# Editing a minibinder against a YqaJ recombinase domain

A tyrosine in a loop near the target's N terminus marks a site that also takes in valine-rich strands and several charged side chains. The target is a YqaJ viral recombinase domain-containing protein from Euteleosteomorpha, and the binder is a 90-residue minibinder. None of these binders has been made or assayed; structures and outcomes alike are predictions.

Target sequence: MKNVNYSRCGLVIHPDVPWLGASPDGLIYDPMECPPFGLVEIKCPNVKNDVDCKYLQMQHGTATLQRRHAYYWQVQGQLLITGLQWCDFVVCAQEDVLVQRLHLDPEVTGVIREKADYYYYYVNIYMQNYLSLKPQH

Starting binder: MELIIRFKPKRDRAHLSPWDRKIFVLGLLAILVARRTGSDEVTLTVDGVTVSVSATDDDDDDRFEVTVTVEDEDGNETTYELTVEITPRA

Co-folded model of the target and the binder:
Amino acid sequence: MKNVNYSRCGLVIHPDVPWLGASPDGLIYDPMECPPFGLVEIKCPNVKNDVDCKYLQMQHGTATLQRRHAYYWQVQGQLLITGLQWCDFVVCAQEDVLVQRLHLDPEVTGVIREKADYYYYYVNIYMQNYLSLKPQH
Amino acid sequence: MELIIRFKPKRDRAHLSPWDRKIFVLGLLAILVARRTGSDEVTLTVDGVTVSVSATDDDDDDRFEVTVTVEDEDGNETTYELTVEITPRA
């Protein structure tokens, strides 16, 4: 029996903040999560191994996405926009592939939401005021 | 706590295209999820390309082998073999 766990995503518009969009690499289903749908974000740096990747840091013998890096904030912004709770952040190096499941970070998404609310009602350039998020388009 | 999962090809291979690399990742994520529910096979379609992933039925949940078969729109098949190693985050 076939089991399809991936669906390619186009532009996703948050229902309460329609000028805020996200374009994750896709959706993935994991029945062990609540909610069971999450995002997937794939980075393919031109490095031999994950340990050579500049936005990862070594902790306890493993590489993890730096919380201060723009990619971490990009993932958190995508979770906020979609309303989902987790994202598989994938680093596909030449010799290995690292998967780190990231969950919604209330501290970071709180900051993102605060900036969006500040500009929501006063200016039609809210997208431009998301400077803490890396633009996708 | 978060899990860190690493996939290594079993054989020396020619460089994968960016598209083929993403196909590997998607298939690998799908089989990881499927195995958590007791399935060793998964099939998905990405832009008209069929990706079939199967894992060896192995007693070792932290290290097993995976075969990924990609069939493009023209019916051409390419097969990739990888070893999966799972390292729990300390």

Each design is built on, and compared with, the parent sequence, meaning the best binder so far.

## The binder's N terminus and helix

Design 1 combines L3V, in the binder's N-terminal loop, with R21H, in its helix. The starting binder has no reliable placement on the target, so neither Leu3 nor Arg21 has contacts to describe. Predicted affinity is lower. The variant cannot be placed reliably either, which leaves the result unexplained, and both edits are dropped.

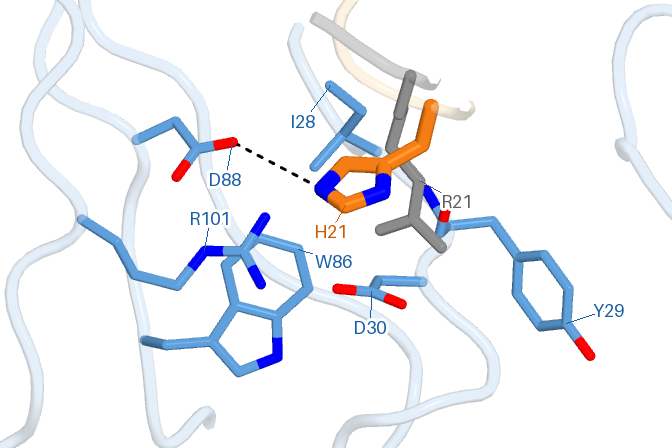
R21H, with the old binder laid onto the new pose, shows the old side chain in gray, the new one in orange, and target residues including Ile28, Asp30 and Asp88 in blue. Throughout, dashed lines are the polar contacts of just the one model drawn; the text counts only contacts that most of the models share.

Design 2 makes M1S at the N terminus and L26V in the helix, again with no known contacts for the old residues. The predicted effect is positive, and this becomes the parent sequence. The binder now has a defined position: Ser1 brushes target Glu33, Arg101 and His103, while Val26 just reaches target Pro24 and Ile42. Such faint contacts do not show which edit helps.

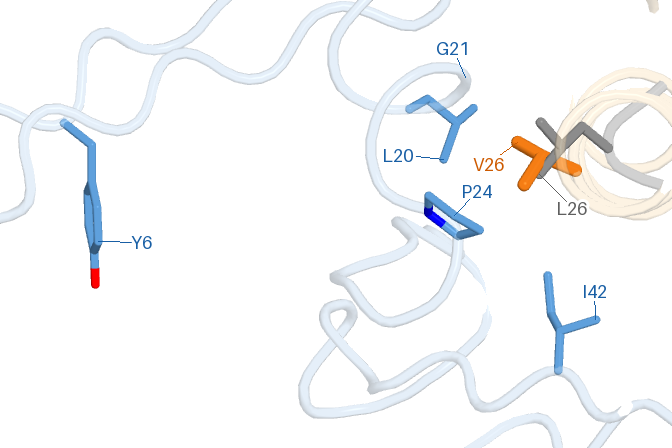
L26V is shown with target Tyr6, Pro24 and Ile42.

## The first strand and the nearby helix

Design 3 carries K8L in the binder's first strand, where Lys8 has no lasting contact with the target. Predicted affinity falls, so lysine stays. The binder's placement becomes uncertain. Leucine may be a poor fit for an exposed position near acidic target residues, but no lost contact accounts for the result.

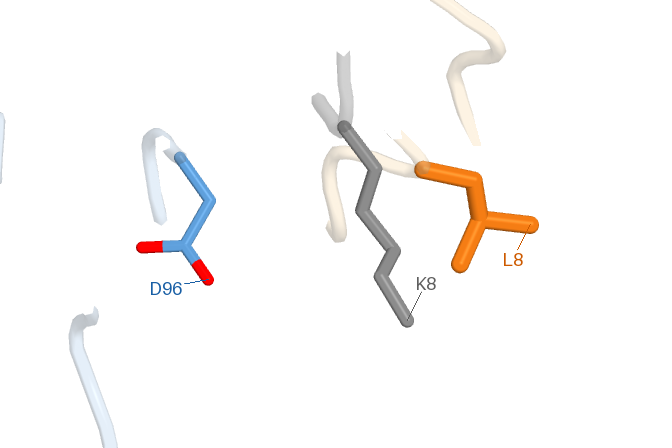
K8L, overlaid on the parent's pose, appears with target Asp96.

Design 4 pairs R6F in the strand with R21Y in the helix. Binder Arg6 grazes target Val51, Asp96, Val97 and Leu98, and binder Arg21 rests against target Cys44. The pair is predicted to weaken binding greatly and is discarded. No dependable pose remains. Losing two flexible, positive side chains near acidic target residues could be costly, though their shares cannot be separated.

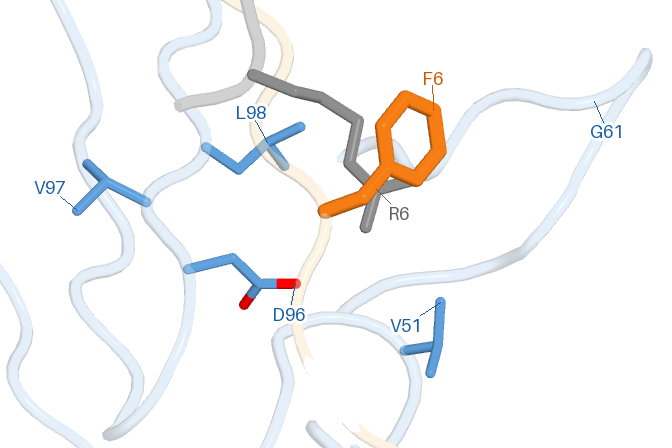
R6F is laid onto the parent's pose beside target Val51, Asp96, Val97 and Leu98.

Design 5 makes F7D and R21N. Binder Phe7 holds target Val97 through both a backbone hydrogen bond and packing, while Arg21 meets target Cys44. Predicted affinity falls sharply, and the parent sequence stands. The complex loses its defined arrangement. Aspartate is charged and forms strands poorly, so it plausibly disturbs this pairing, and the shorter asparagine may add to the damage.

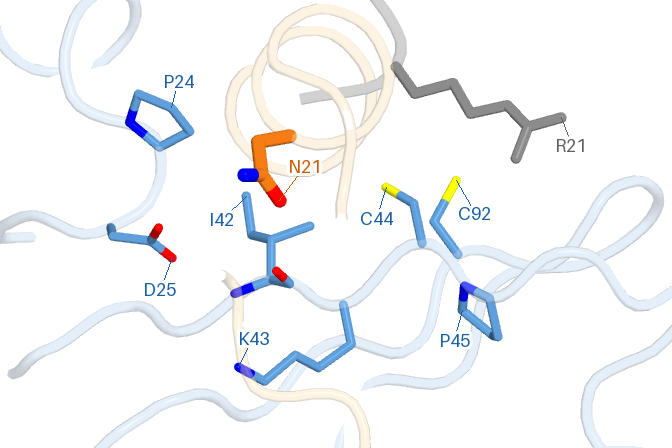
R21N, superposed on the parent's pose, is drawn with target Asp25, Cys44 and Cys92.

Design 6 edits the helix with R21M and L29Q. Arg21 lies against target Cys44, and Leu29 nestles among target Ile28, Val40, Val90 and Val99. The predicted effect is strongly negative, and neither edit is kept. The binder no longer docks convincingly. A polar amide in that hydrophobic patch is a likely cause, although the accompanying R21M prevents a firm assignment.

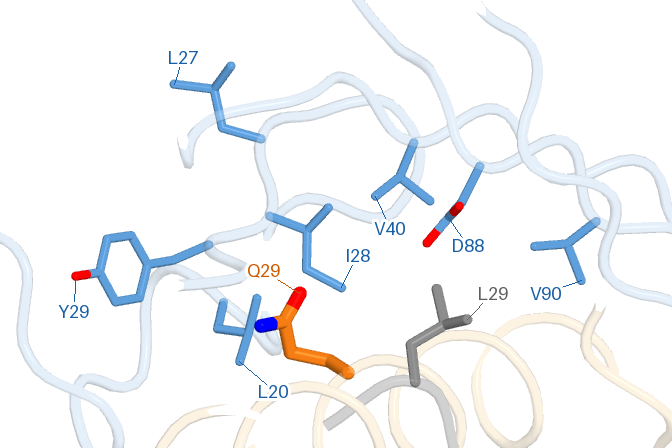
L29Q is set on the parent's pose among target Ile28, Val40, Asp88 and Val90.

Design 7 makes F7W alone, at the strand residue that bonds to and leans on target Val97. The edit is predicted to destabilize the complex, so Phe7 remains. No trustworthy pose emerges. Being aromatic is evidently not enough here, and the larger indole may not fit where a phenyl ring does.

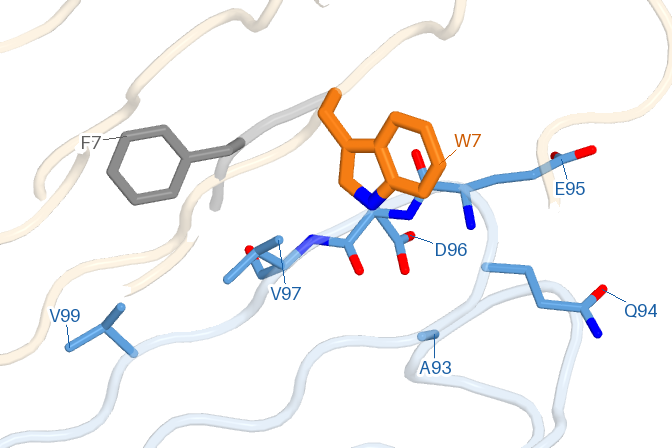
F7W, overlaid on the parent's pose, is shown with target Glu95, Val97 and Val99.

Design 8 combines R6Y and R21S, replacing the arginine that skims target Val51 and Asp96 through Leu98, and the one against target Cys44. Predicted affinity is much lower, and both edits are rejected. The placement is again unresolved. As in design 4, removing both arginines may be the problem, but either could dominate.

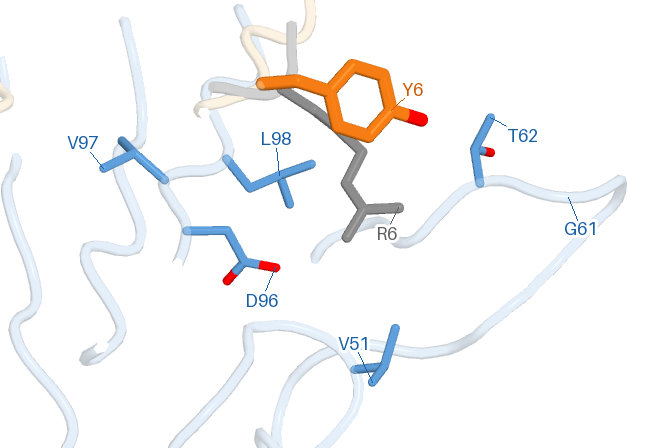
R6Y appears on the parent's pose with target Val51, Thr62, Asp96 and Leu98.

Design 9 makes I5V in the first strand, where Ile5 shares a backbone hydrogen bond with target Val99. Predicted affinity rises, and the edit joins the parent sequence. Val5 keeps that bond while the binder shifts on the target. Valine retains the branching that suits a strand with one carbon fewer, which may let the binder settle more comfortably.

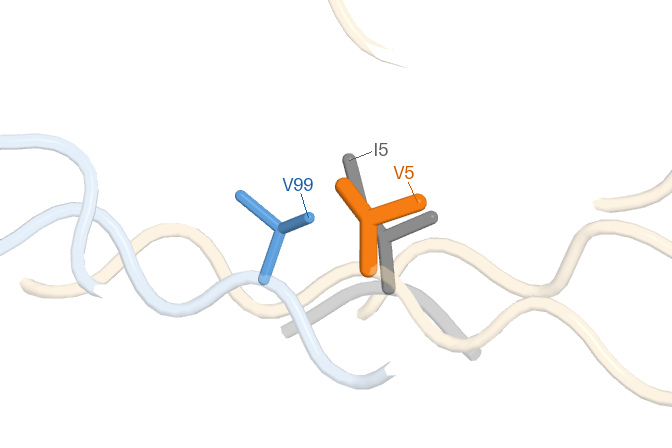
I5V is shown beside target Val99.

Design 10 brings together F7N and K22R. Phe7 still pairs with and presses on target Val97, whereas Lys22, in the helix, only grazes target Pro24. These edits are predicted to weaken binding substantially and are left behind. The variant has no clear binding position. Losing hydrophobic packing at binder position 7 would fit design 5, but K22R may also contribute.

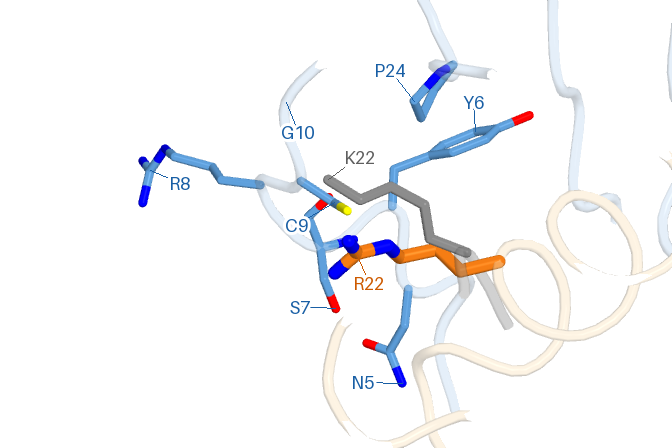
K22R, laid onto the parent's pose, is drawn with target Tyr6, Arg8 and Pro24.

## The helix face and its flanking strands

Design 11 makes V26L and T37Y in the helix, plus T43W in the second strand. Val26 now contacts target Ala22, Thr37 contacts target Pro31, and Thr43 has no regular partner. The predicted effect is negative, and the parent sequence is unchanged. In a shifted pose, Leu26 reaches target Tyr6 and Val40, Tyr37 covers target Pro31 and Met32 and hydrogen-bonds to the latter's backbone, and Trp43 brushes target Met1. Binder Ile4 and Arg13 also gain contacts, but binder Asp12 moves close to target Glu95. That repulsion may offset the added packing.

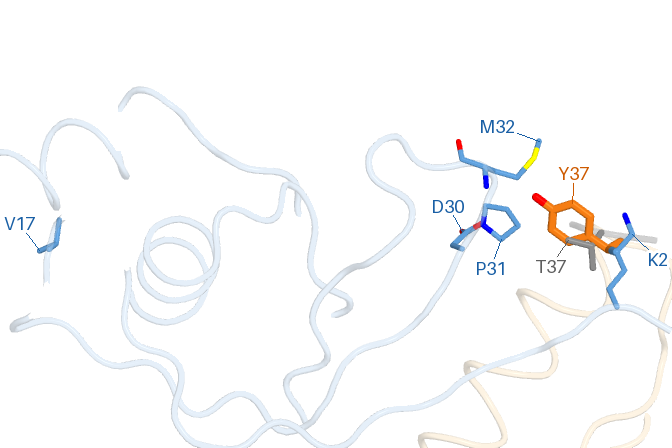
T37Y is shown with target Asp30, Pro31 and Met32.

Design 12 pairs F7Y with L28F. Phe7 from the strand and Leu28 from the helix both press on target Val97. Predicted affinity drops steeply, so both original residues stay. The binder cannot be positioned with confidence. Enlarging two side chains that converge on one valine probably crowds it, though either edit could be mainly responsible.

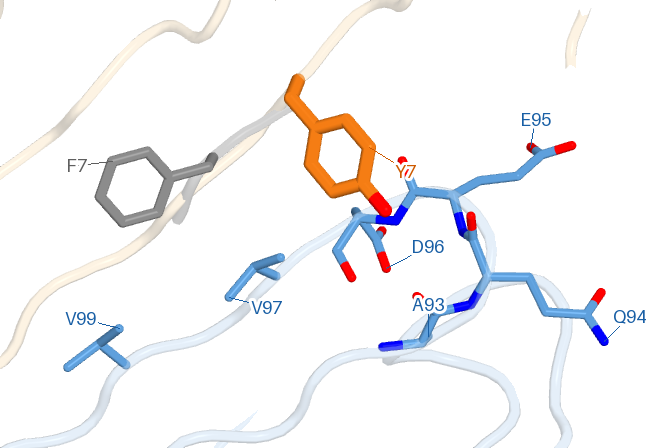
F7Y is superposed on the parent's pose near target Glu95, Val97 and Val99.

Design 13 makes L3F and V26F. Leu3 forms a backbone hydrogen bond with target Arg101, and Val26 sits against target Ala22. The pair is predicted to strengthen binding and is carried forward. The pose shifts, with Phe3 keeping the backbone bond and Phe26 spreading across target Tyr6, Gly26, Val40 and Ile42. The ring at binder position 26 seems the likelier source of the gain, since a flat surface can cover a glycine while reaching the hydrophobic side chains around it.

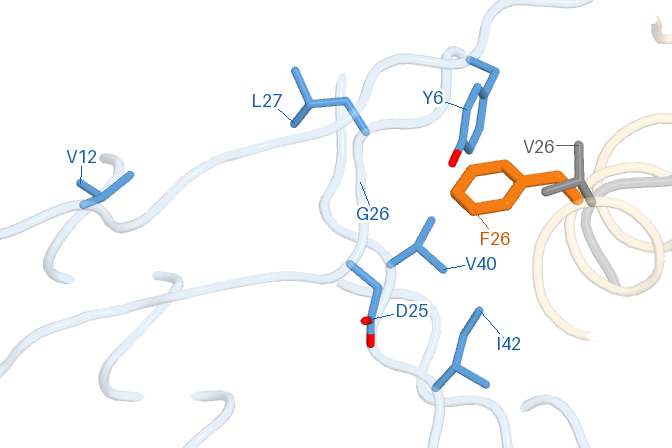
V26F is drawn among target Tyr6, Gly26, Val40 and Ile42.

Design 14 combines F3L with R35K. Phe3 bonds through its backbone to target Arg101, and Arg35, in the helix, has no consistent target contact. Predicted affinity is essentially unchanged, and the parent sequence stays. Leu3 preserves the bond, and Lys35 remains unengaged. Elsewhere, binder Glu2 and Thr37 pick up target Gln100 and Pro31, while binder Val46 leaves target Tyr6, apparently with little net consequence.

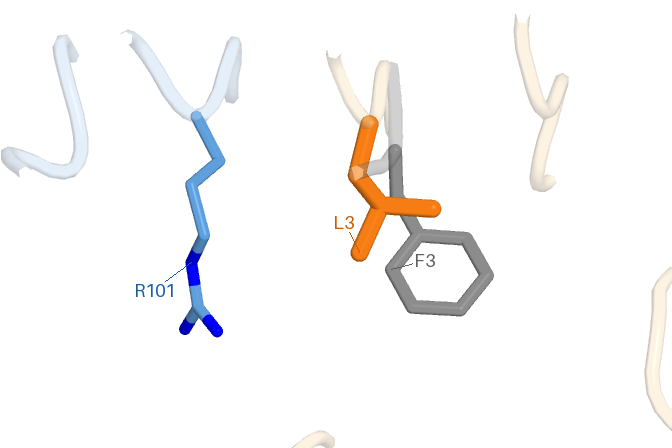
F3L is shown with target Arg101.

Design 15 makes F3L alone, at the same backbone link to target Arg101. The predicted effect is neutral, and Phe3 is retained. The link survives, and new contacts from binder Glu2, Arg36 and Thr37 bring no evident benefit. Because undoing L3F costs about nothing, the gain in design 13 can reasonably be assigned to V26F.

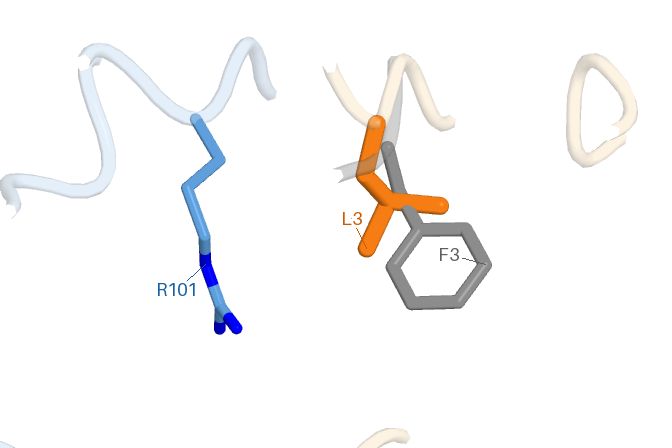
The single edit F3L appears beside target Arg101.

Design 16 makes F7A and V33I. Phe7 lies on target Val97, and Val33, in the helix, lies on target Asp30. Predicted affinity is lower, and neither edit is adopted. Ala7 keeps the backbone hydrogen bond but loses the packing, while Ile33 adds target Ile28. Binder Val5 gains packing against target Val99, but binder Lys22 approaches the similarly charged target Arg8. The missing ring is a plausible cause, with that repulsion another possibility.

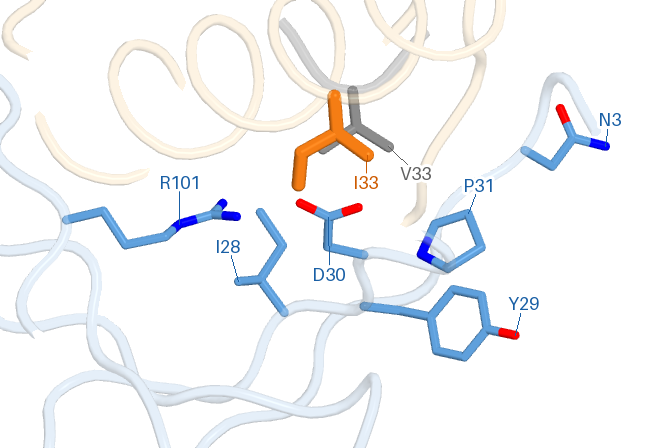
V33I is shown with target Ile28, Asp30 and Pro31.

## The connecting loop and the helix centre

Design 17 makes R13L and A14L in the loop between strand and helix, along with A30V in the helix. All the old contacts are light: Arg13 with target Glu95, Ala14 with target Gln94 and Glu95, and Ala30 with target Ile28. The combination is predicted to stabilize the complex and becomes the parent sequence. Leu13 forms a backbone hydrogen bond with target Gln94, Leu14 rests on the same residue, and Val30 meets target Asn5. Binder Trp19 and Phe26 also gain target Arg8 and Asp25, respectively. Firmer contact in several places probably helps, but no single edit can be credited.

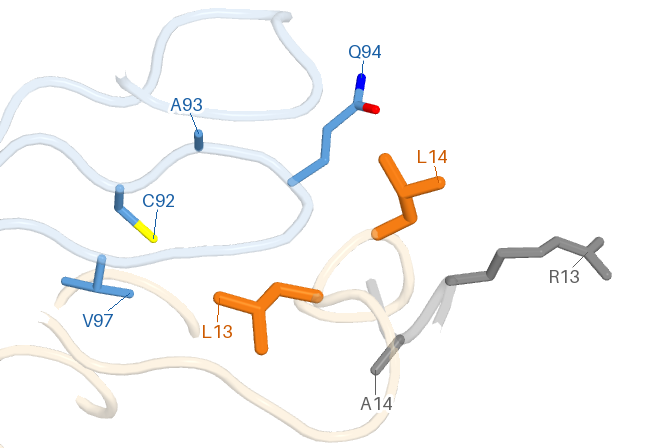
R13L and A14L, with the old binder laid onto the new pose, are drawn with target Cys92, Ala93, Gln94 and Val97.

Design 18 pairs F26L with L28Q. Phe26 spans target Tyr6, Asp25, Gly26, Val40 and Ile42, and Leu28 leans on target Val97. Predicted affinity is far lower, and both edits are dropped. Leu26 loses target Asp25 and Gly26, and Gln28 scarcely reaches target Val97. Binder Trp19, Arg21 and Val46 lose packing too, although Val33 and Arg36 gain some. Thinner hydrophobic contact at two helix positions likely loosens the interface, in unknown proportions.

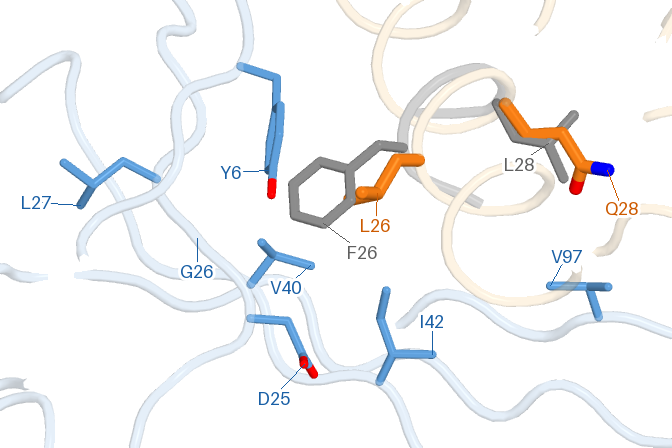
F26L and L28Q are shown with target Tyr6, Asp25, Gly26, Val40, Ile42 and Val97.

## The whole interface

Design 17 is the best overall, with predicted affinity far above that of the starting binder. It carries M1S, L3F, I5V, R13L, A14L, L26F (by way of valine) and A30V.

Final binder: SEFIVRFKPKRDLLHLSPWDRKIFVFGLLVILVARRTGSDEVTLTVDGVTVSVSATDDDDDDRFEVTVTVEDEDGNETTYELTVEITPRA

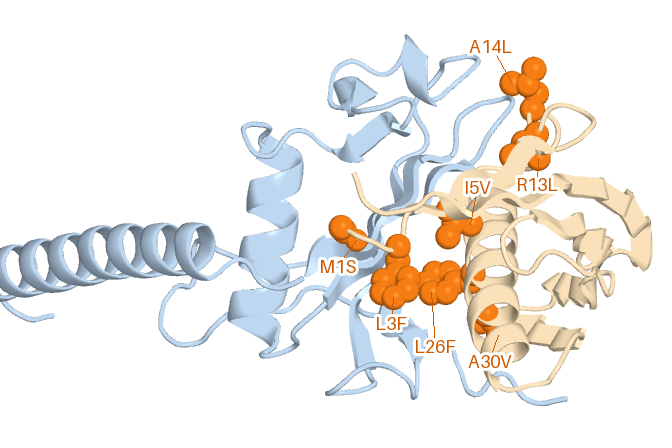
The final complex has the target in pale blue and the binder in pale orange, with side chains that differ from the start as orange spheres.

The predictions favor a binder that pairs one strand with the target and lays a helix across its hydrophobic strands. Binder positions 3, 5 and 7 make backbone hydrogen bonds to target Arg101, Val99 and Val97. Position 3 accepts leucine or phenylalanine, and position 5 does better with valine than isoleucine. Phenylalanine is preferred at position 7, where every replacement accompanies lower predicted affinity, although only tryptophan is tried alone.

On the helix, the predictions favor phenylalanine at position 26, against target Tyr6, Gly26, Val40 and Ile42, with aliphatic residues at 25, 28 and 29 covering the nearby target valines. Leucines at binder positions 13 and 14 and valine at 30 are favored as a group. Around this core, modelled salt bridges join binder Arg6, Lys22, Arg36 and Asp47 to target Asp96, Asp25, Asp30 and Arg8, respectively. Binder Arg21, against target Cys44 and Cys92, also looks worth keeping, though it is never edited alone.

The predictions disfavor leucine at binder position 8. On the less certain evidence of combined edits, they also disfavor polar side chains at 7, 28 or 29, extra bulk around target Val97, removing both Arg6 and Arg21 from the binder, and added contacts that bring like charges together.